# Substitutions in an antibody Fv directed at RsbS

The target was RsbS, a negative regulator of sigma-B from Gammaproteobacteria.

Target sequence: MEQAIPINRLKQALIVSFQVDLSLSLLATFEMTLLSRLSEEGIKGVLIDLSGLKTCGCDELMGLLALAKAVEMMGRHCVFVGLRPGLVMGMLDVGMDTSEMVSVASLEQGMELL

Starting Fv, with heavy (HC) and light (LC) chains each numbered sequentially: VH: QVQLQESGAGLVKPSETLSLTCGVAGGSISNQFWSWIRQPPGKGLEWIGEIVNKALIFYNPSLKSRVTISVDTSKSQFSLKLSSVTAADTAVYYCARLRYNRSRGQFVEYWGQGTLVTVSS VL: DIQMTQSPSILSASVGDRVTITCRASQSIDRWLAWYQQKPGKAPTLVIYDATTLQSGVPSRFSGTESGTEFTLTISSLQPDDFATYYCQQGDDEPITFGQGTKLEIK

Co-folded model of the target and the binder:
Amino acid sequence: MEQAIPINRLKQALIVSFQVDLSLSLLATFEMTLLSRLSEEGIKGVLIDLSGLKTCGCDELMGLLALAKAVEMMGRHCVFVGLRPGLVMGMLDVGMDTSEMVSVASLEQGMELL
Amino acid sequence: QVQLQESGAGLVKPSETLSLTCGVAGGSISNQFWSWIRQPPGKGLEWIGEIVNKALIFYNPSLKSRVTISVDTSKSQFSLKLSSVTAADTAVYYCARLRYNRSRGQFVEYWGQGTLVTVSS
Amino acid sequence: DIQMTQSPSILSASVGDRVTITCRASQSIDRWLAWYQQKPGKAPTLVIYDATTLQSGVPSRFSGTESGTEFTLTISSLQPDDFATYYCQQGDDEPITFGQGTKLEIK
């Protein structure tokens, strides 16, 4: 069974890495854990590291965007790190609006945006 | 039909920044993969990077610390900056549109005419 | 990075010959392989994408094959217009990479 996705803290950021194929059930369980951690003192945002994720189903892609939106609605920044072109193509194929997505190449660059 | 035209200085001094602009005509600049590809004289092709909209940017790791690609939607242009150039950066630079829609995998749909940039004192 | 290795580097042939250019990927790239033709002083032009699909307007004498990590471009009866340099390109993973090229010359 795929284990829970760990959430690591570094200074003002929660860092999450998706290194396996996503599922909607994994995302739903993870979202509750992540949003509860956002209330920790001094947290400014979340860095979602997608560099290990080459492909993703369209429902899972919509789930990732919904997760980012939920973080922003909680008043925190959400930055994607290492987003691959294949995921961007999948987002465009399903008609997602990518014009306001925040993405950077590295965790270091993501920390600088917080 | 989409047309791509490179512009910029053809001669750049070592250690300075190479700067090129690609004008895009006959199509929308939004939600498309725009790329820079270079070819040193008499040699093969190297992908420099690509951009989708303003913030979805992908760079060749071999150039990562020196390259910036940006887009200006109001001018229908996208740009390349390559800092700290050496003679090894002498090449014909092509701007390009990549296709990646319903078919899995990227290929170059449209090429610009190419512009030679020479790095020399 | 996925390395793309073409062979041969130079191919000499006569009009009417059947020629084959080979491209090998350093790892699986599925079918995400393209072939380009480049004439001196010109931008490359797309010949084949998705390993075997001819681009619109390309003569039917051009064909592509795939087998594992090996890909071929074949010209069944070489015409004068076909003397050029050919590049393969993988589009499976970033950075997208090209083969070093095969120069097809008149014998």

All structures and binding effects described here were predicted by computation, and none was measured experimentally.

## 1. Y to N at HC position 100

In the starting Fv, which served as the first template, HC Y100 in CDR-H3 lay against target P85, G86 and M89. Set against this template, the asparagine variant was predicted to be an equivalent binder and was not retained.

HC N100 touched only target M89, which also gained a contact from HC Q106. The aromatic ring appeared dispensable, perhaps because the glutamine compensated.

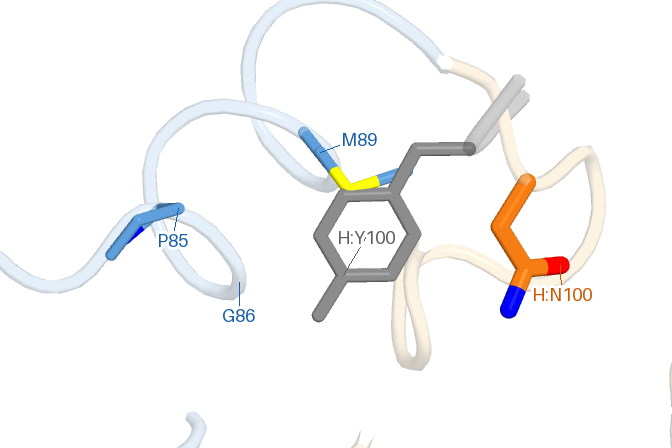
Y to N at HC position 100, with the old side chain in gray, the new one in orange and target P85, G86 and M89 in blue. Throughout, dashed lines are the polar contacts of just the one model drawn; the discussion ignores those that don't recur across predictions.

## 2. F to W at HC position 58

HC F58 in CDR-H2 rested on target L83, R84, P85 and V88, where a loop runs into a helix. With tryptophan in its place, predicted binding improved greatly, and this design became the template.

HC W58 kept the packing against target R84, P85 and V88 and formed a hydrogen bond to the backbone of target L83. The indole probably suited this site because it combines a broad nonpolar face with an NH donor, which phenylalanine lacks.

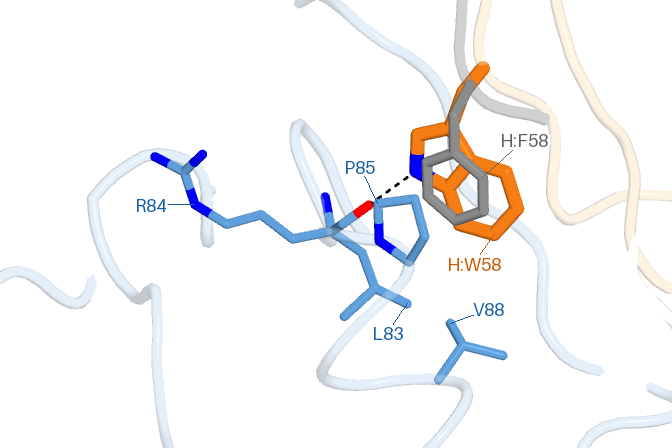
F to W at HC position 58, shown with target L83, R84, P85 and V88.

## 3. D to W at LC position 92

LC D92 in CDR-L3 formed a salt bridge with target K54. Substituting tryptophan yielded a binder predicted to be equivalent to the template, which was kept.

LC W92 found no stable contact with the target. The salt bridge therefore seemed to contribute little, as is common for ion pairs exposed to water.

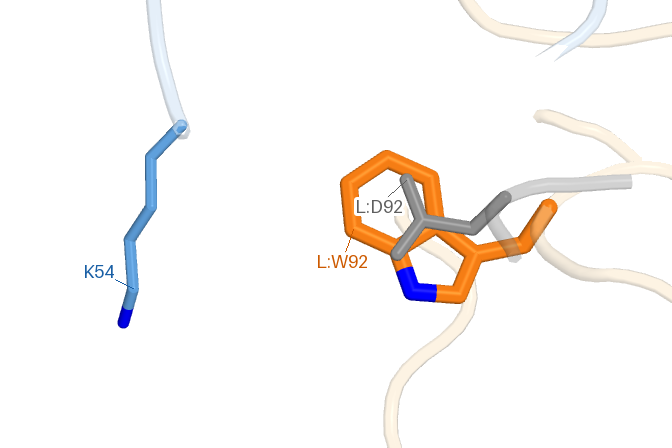
D to W at LC position 92, shown with target K54.

## 4. D to E at LC position 92

LC D92, the partner of target K54, was next replaced by the longer acid glutamate. This design matched the template in predicted binding and was not carried forward.

Although it preserved the charge, LC E92 made no lasting target contact. Two very different residues had now given up the salt bridge without evident cost, suggesting a tolerant position.

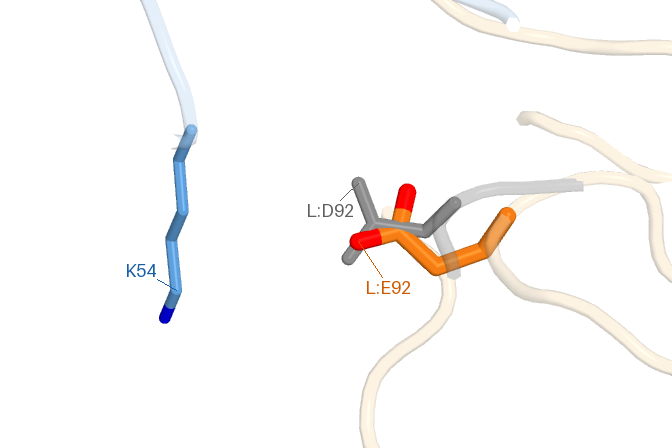
D to E at LC position 92, beside target K54.

## 5. N to G at HC position 31 and R to G at HC position 99

Glycine replaced both HC N31 in CDR-H1, which packed against target L92, and HC R99 in CDR-H3, which had no persistent target contact. Predicted binding moved upward, and both substitutions entered the template.

HC G31 only grazed target L92, and HC G99 still had no stable partner. Elsewhere, hydrogen bonds appeared from HC N53 to the backbone of target T98 and from HC Y100 to target D93. HC Q106 met target M89, while HC Y100 left target P85. Removing the side chains may have let the loops settle differently, but neither substitution could be credited alone.

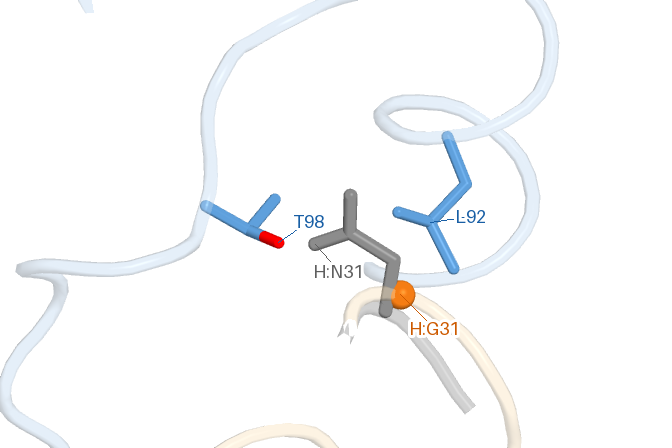
N to G at HC position 31, shown with target L92 and T98.

## 6. F to I at HC position 33

In the template, HC F33 in CDR-H1 covered a helical surface formed by target P85, V88, M89 and L92. The isoleucine variant showed a loss in computed affinity and was set aside.

HC I33 reached only target M89, and HC N53 lost its hydrogen bond to the backbone of target T98. A smaller, branched side chain apparently could not span this surface as the flat ring did, despite being hydrophobic.

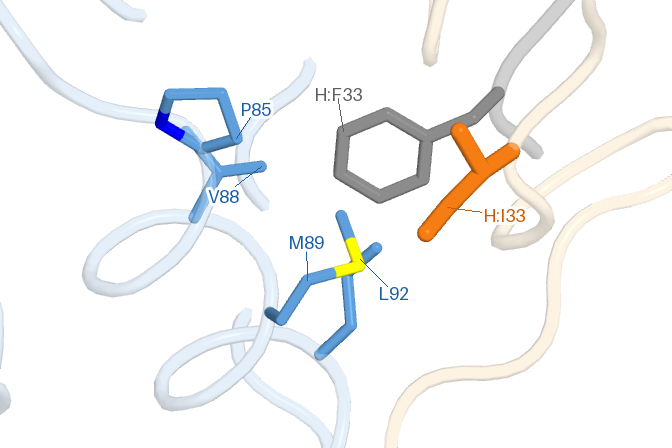
F to I at HC position 33, shown with target P85, V88, M89 and L92.

## 7. G to T at HC position 31 and L to M at HC position 56

HC G31, which brushed target L92, became threonine, and HC L56 in CDR-H2, which packed against target V88 and M101, became methionine. Compared with the template, this variant was a weaker predicted binder, and neither substitution was kept.

Both new residues retained the same partners. However, HC V52 separated from target V88, and HC N53 lost its bond to the target T98 backbone and its packing on target S99. Added bulk at HC 31 or added length at HC 56 may have displaced CDR-H2, but the two effects were not separated.

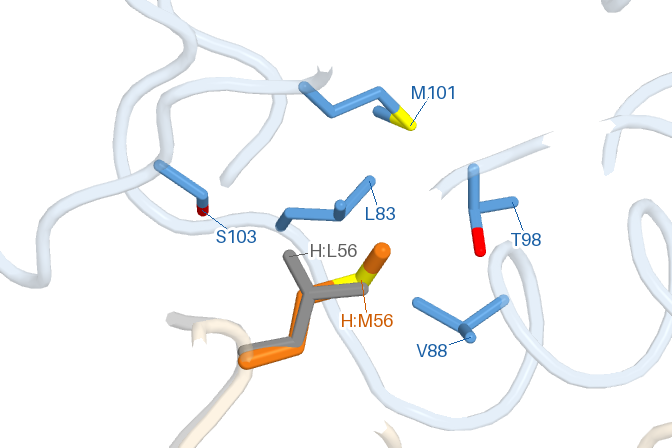
L to M at HC position 56, among target L83, V88, T98, M101 and S103.

## 8. Y to F at HC position 100 and E to D at LC position 94

HC Y100 contacted target M89 and hydrogen-bonded to target D93, while LC E94 in CDR-L3 lay against target P85. With phenylalanine and aspartate at these respective positions, predicted binding held steady, and the template was unchanged.

HC F100 packed against target P85 and M89, and LC D94 stayed on target P85. The tyrosine hydrogen bond disappeared, but HC S103 now bonded to target D93 and touched target M89. HC V52 lost target V88, and HC N53 lost its contacts with target S99 and the T98 backbone. These gains and losses may have roughly cancelled.

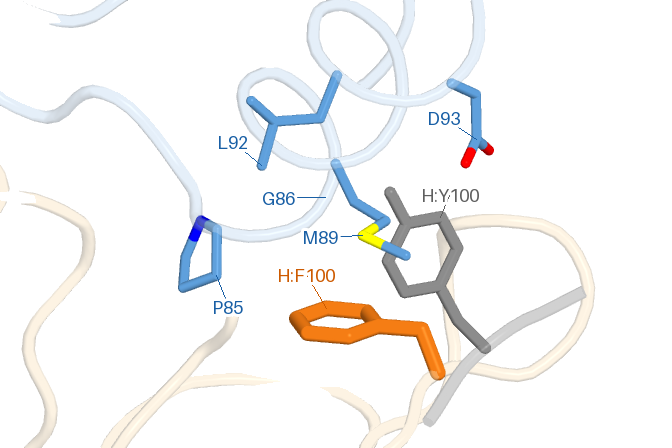
Y to F at HC position 100, shown with target P85, G86, M89, L92 and D93.

## 9. F to H at HC position 33

HC F33, lying across target P85, V88, M89 and L92, was changed to histidine. The substitution yielded a looser binder in the prediction, so phenylalanine stayed.

HC H33 held target P85, V88 and M89 but not L92, and HC Y100 lost its bond to target D93. New contacts from HC E50 to target P85 and HC R104 to target T55, plus a salt bridge from LC E94 to target R84, did not offset the change. Together with the isoleucine result, this suggested that the site favored a ring that was both broad and nonpolar.

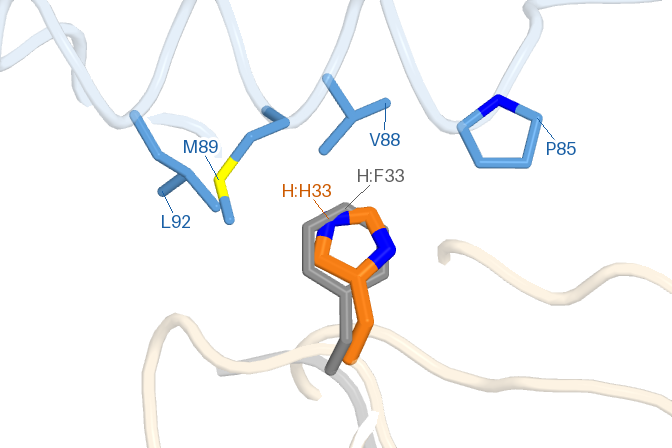
F to H at HC position 33, beside target P85, V88, M89 and L92.

## 10. Y to V at HC position 100 and D to N at LC position 93

Valine replaced HC Y100, which contacted target M89 and D93, and asparagine replaced LC D93 in CDR-L3, which formed a salt bridge with target R84. The design underperformed the template in predicted binding and was dropped.

HC V100 kept target M89 but could not make the hydrogen bond, and the neutral LC N93 only skimmed target K54 and R84. HC Q106 gained target P85, while HC V52 lost target V88. The missing salt bridge was a plausible cause, although this design alone could not distinguish between the substitutions.

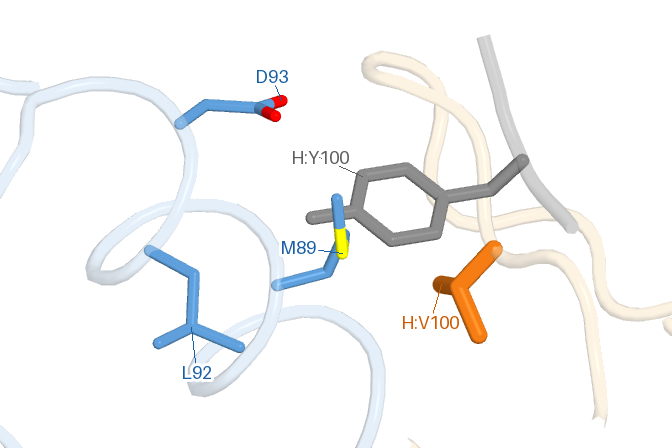
Y to V at HC position 100, shown with target M89, L92 and D93.

## 11. W to E at HC position 58

HC W58 bonded to the backbone of target L83 and packed against target R84, P85 and V88. Glutamate sent predicted binding downward, and tryptophan was retained.

HC E58 made only marginal contact with target L83 and P85, and HC N53 lost its bond to the target T98 backbone. Packing appeared between HC A55 and target M101, HC L56 and target P85, and HC S103 and target M89. Glutamate formed no salt bridge with nearby target R84, and the loss probably reflected its lack of both a ring and a hydrogen-bond donor.

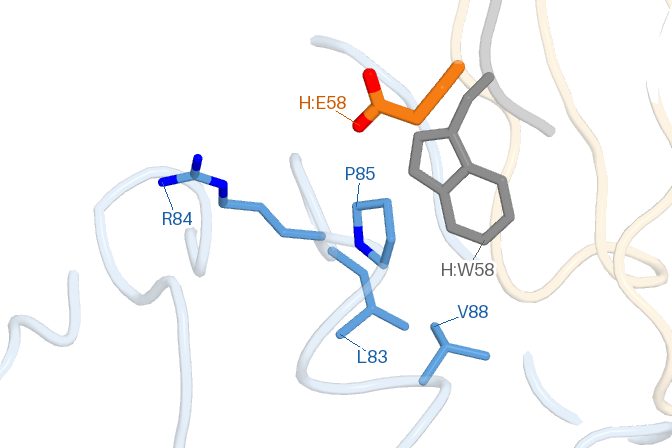
W to E at HC position 58, shown with target L83, R84, P85 and V88.

## 12. L to I at HC position 56

HC L56, in contact with target V88 and M101, was exchanged for its isomer isoleucine. The variant showed a gain in computed affinity and became the template.

HC I56 kept both contacts and added target S103, while neighboring HC I57 formed a backbone-to-backbone hydrogen bond with that serine. Unlike leucine and methionine, isoleucine branches at the beta carbon and favors an extended backbone, which may have aligned this part of CDR-H2 with the target loop.

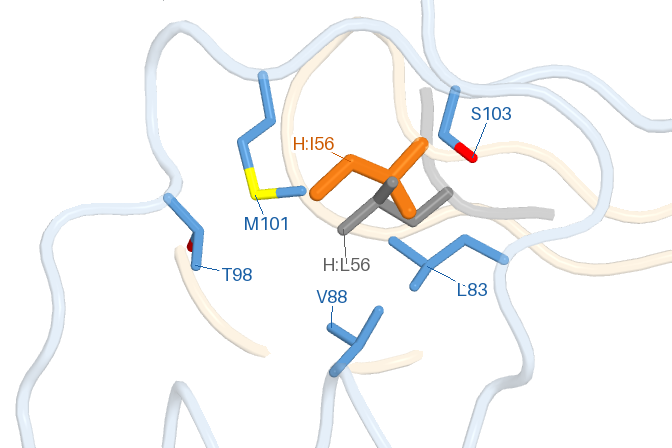
L to I at HC position 56, among target L83, V88, T98, M101 and S103.

## 13. V to L at HC position 52

HC V52 in CDR-H2 sat against target V88. Relative to the template, the leucine variant was predicted to be a far weaker binder and was discarded.

HC L52 contacted target L92 instead, and HC F33 lost its packing on target P85 and V88. The extra carbon and altered branching probably did not fit a tight space, pushing the adjacent phenylalanine off much of the helix.

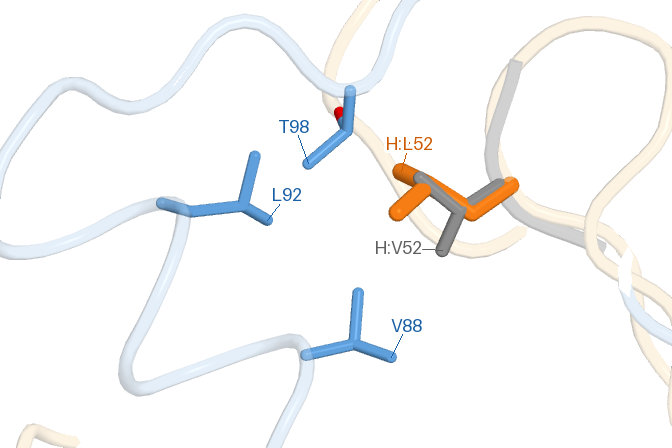
V to L at HC position 52, shown with target V88, L92 and T98.

## 14. N to G at HC position 53

HC N53 in CDR-H2 hydrogen-bonded to both the backbone and the side chain of target T98. With glycine there, predicted binding deteriorated, and the template stood.

HC G53 had no stable target contact. The loss most likely came from removing the amide and its hydrogen bonds, although greater loop flexibility could have contributed.

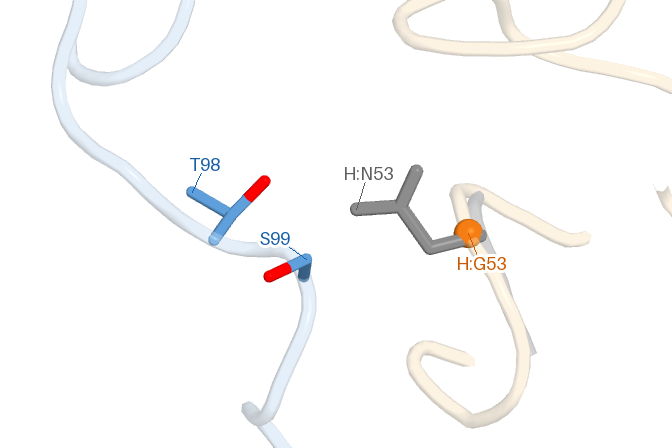
N to G at HC position 53, beside target T98 and S99.

## 15. Y to V at HC position 100

In the current template, HC Y100 packed against target M89 without bonding to target D93. Valine, this time introduced alone, yielded a binder with about the same predicted affinity and was not adopted.

HC V100 still touched target M89, HC Q106 shifted from target M89 to P85, and HC W58 lost contact with target R84. This tolerance pointed to D to N at LC position 93 as the likelier liability in design 10, though the templates differed at HC position 56.

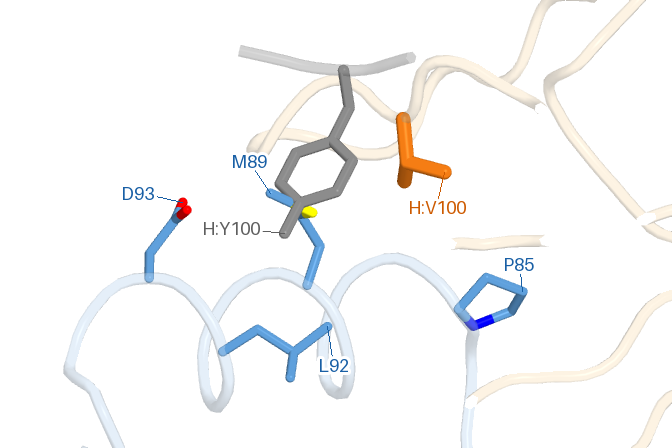
Y to V at HC position 100, shown with target P85, M89, L92 and D93.

## 16. E to D at HC position 50

HC E50 in CDR-H2 made only a glancing contact with target P85. The aspartate design was on a par with the template in predicted binding, and glutamate was kept.

The shorter HC D50 made no sustained target contact, and HC W58 no longer packed against target R84. Neither lost contact appeared to matter much.

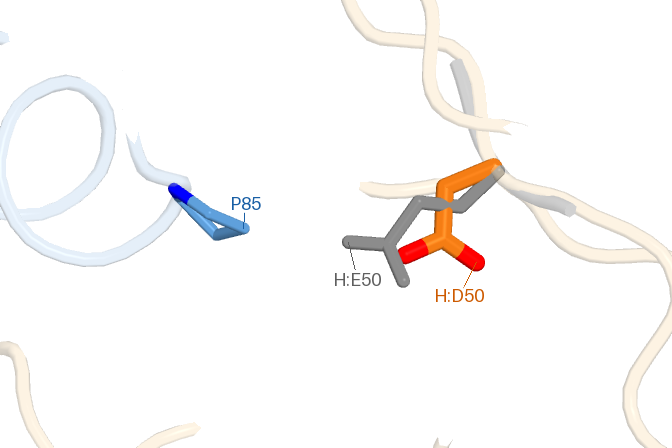
E to D at HC position 50, beside target P85.

## Final design and predicted preferences of RsbS

Design 12 was the best overall. It was predicted to bind far better than the starting Fv, and its interface was modelled with confidence. It carried four HC substitutions: N to G at position 31, L to I at position 56, F to W at position 58 and R to G at position 99.

Final sequence: VH: QVQLQESGAGLVKPSETLSLTCGVAGGSISGQFWSWIRQPPGKGLEWIGEIVNKAIIWYNPSLKSRVTISVDTSKSQFSLKLSSVTAADTAVYYCARLGYNRSRGQFVEYWGQGTLVTVSS VL: DIQMTQSPSILSASVGDRVTITCRASQSIDRWLAWYQQKPGKAPTLVIYDATTLQSGVPSRFSGTESGTEFTLTISSLQPDDFATYYCQQGDDEPITFGQGTKLEIK

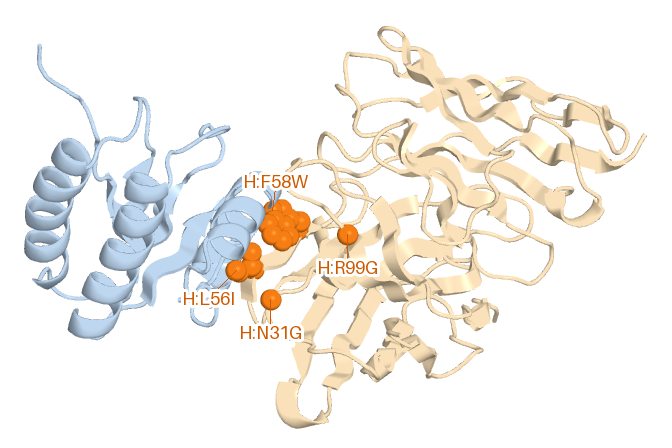
The final complex, with the target in pale blue, the Fv in pale orange and the side chains that differ from the start as orange spheres.

The predictions favored a closely fitted nonpolar cover over target P85, V88 and M89. This came from phenylalanine at HC 33, compact valine at HC 52 and tryptophan at HC 58, which also bonded to the target L83 backbone. Along the target loop from T98 to S103, they favored the hydrogen-bonding amide of asparagine at HC 53 and beta-branched isoleucine at HC 56, flanked by backbone bonds from HC A55 and I57 to target S103. Glycines at HC 31 and 99 were favored as a pair.

HC 50, HC 100 and LC 92 tolerated the single substitutions tested. Aspartate seemed the safer choice at LC 93, although the evidence was indirect and its salt bridge was not among the final design's stable contacts. The predictions argued most strongly against enlarging HC 52 to leucine. They also disfavored a smaller or more polar residue at HC 33, an acid at HC 58 and removal of the side chain at HC 53.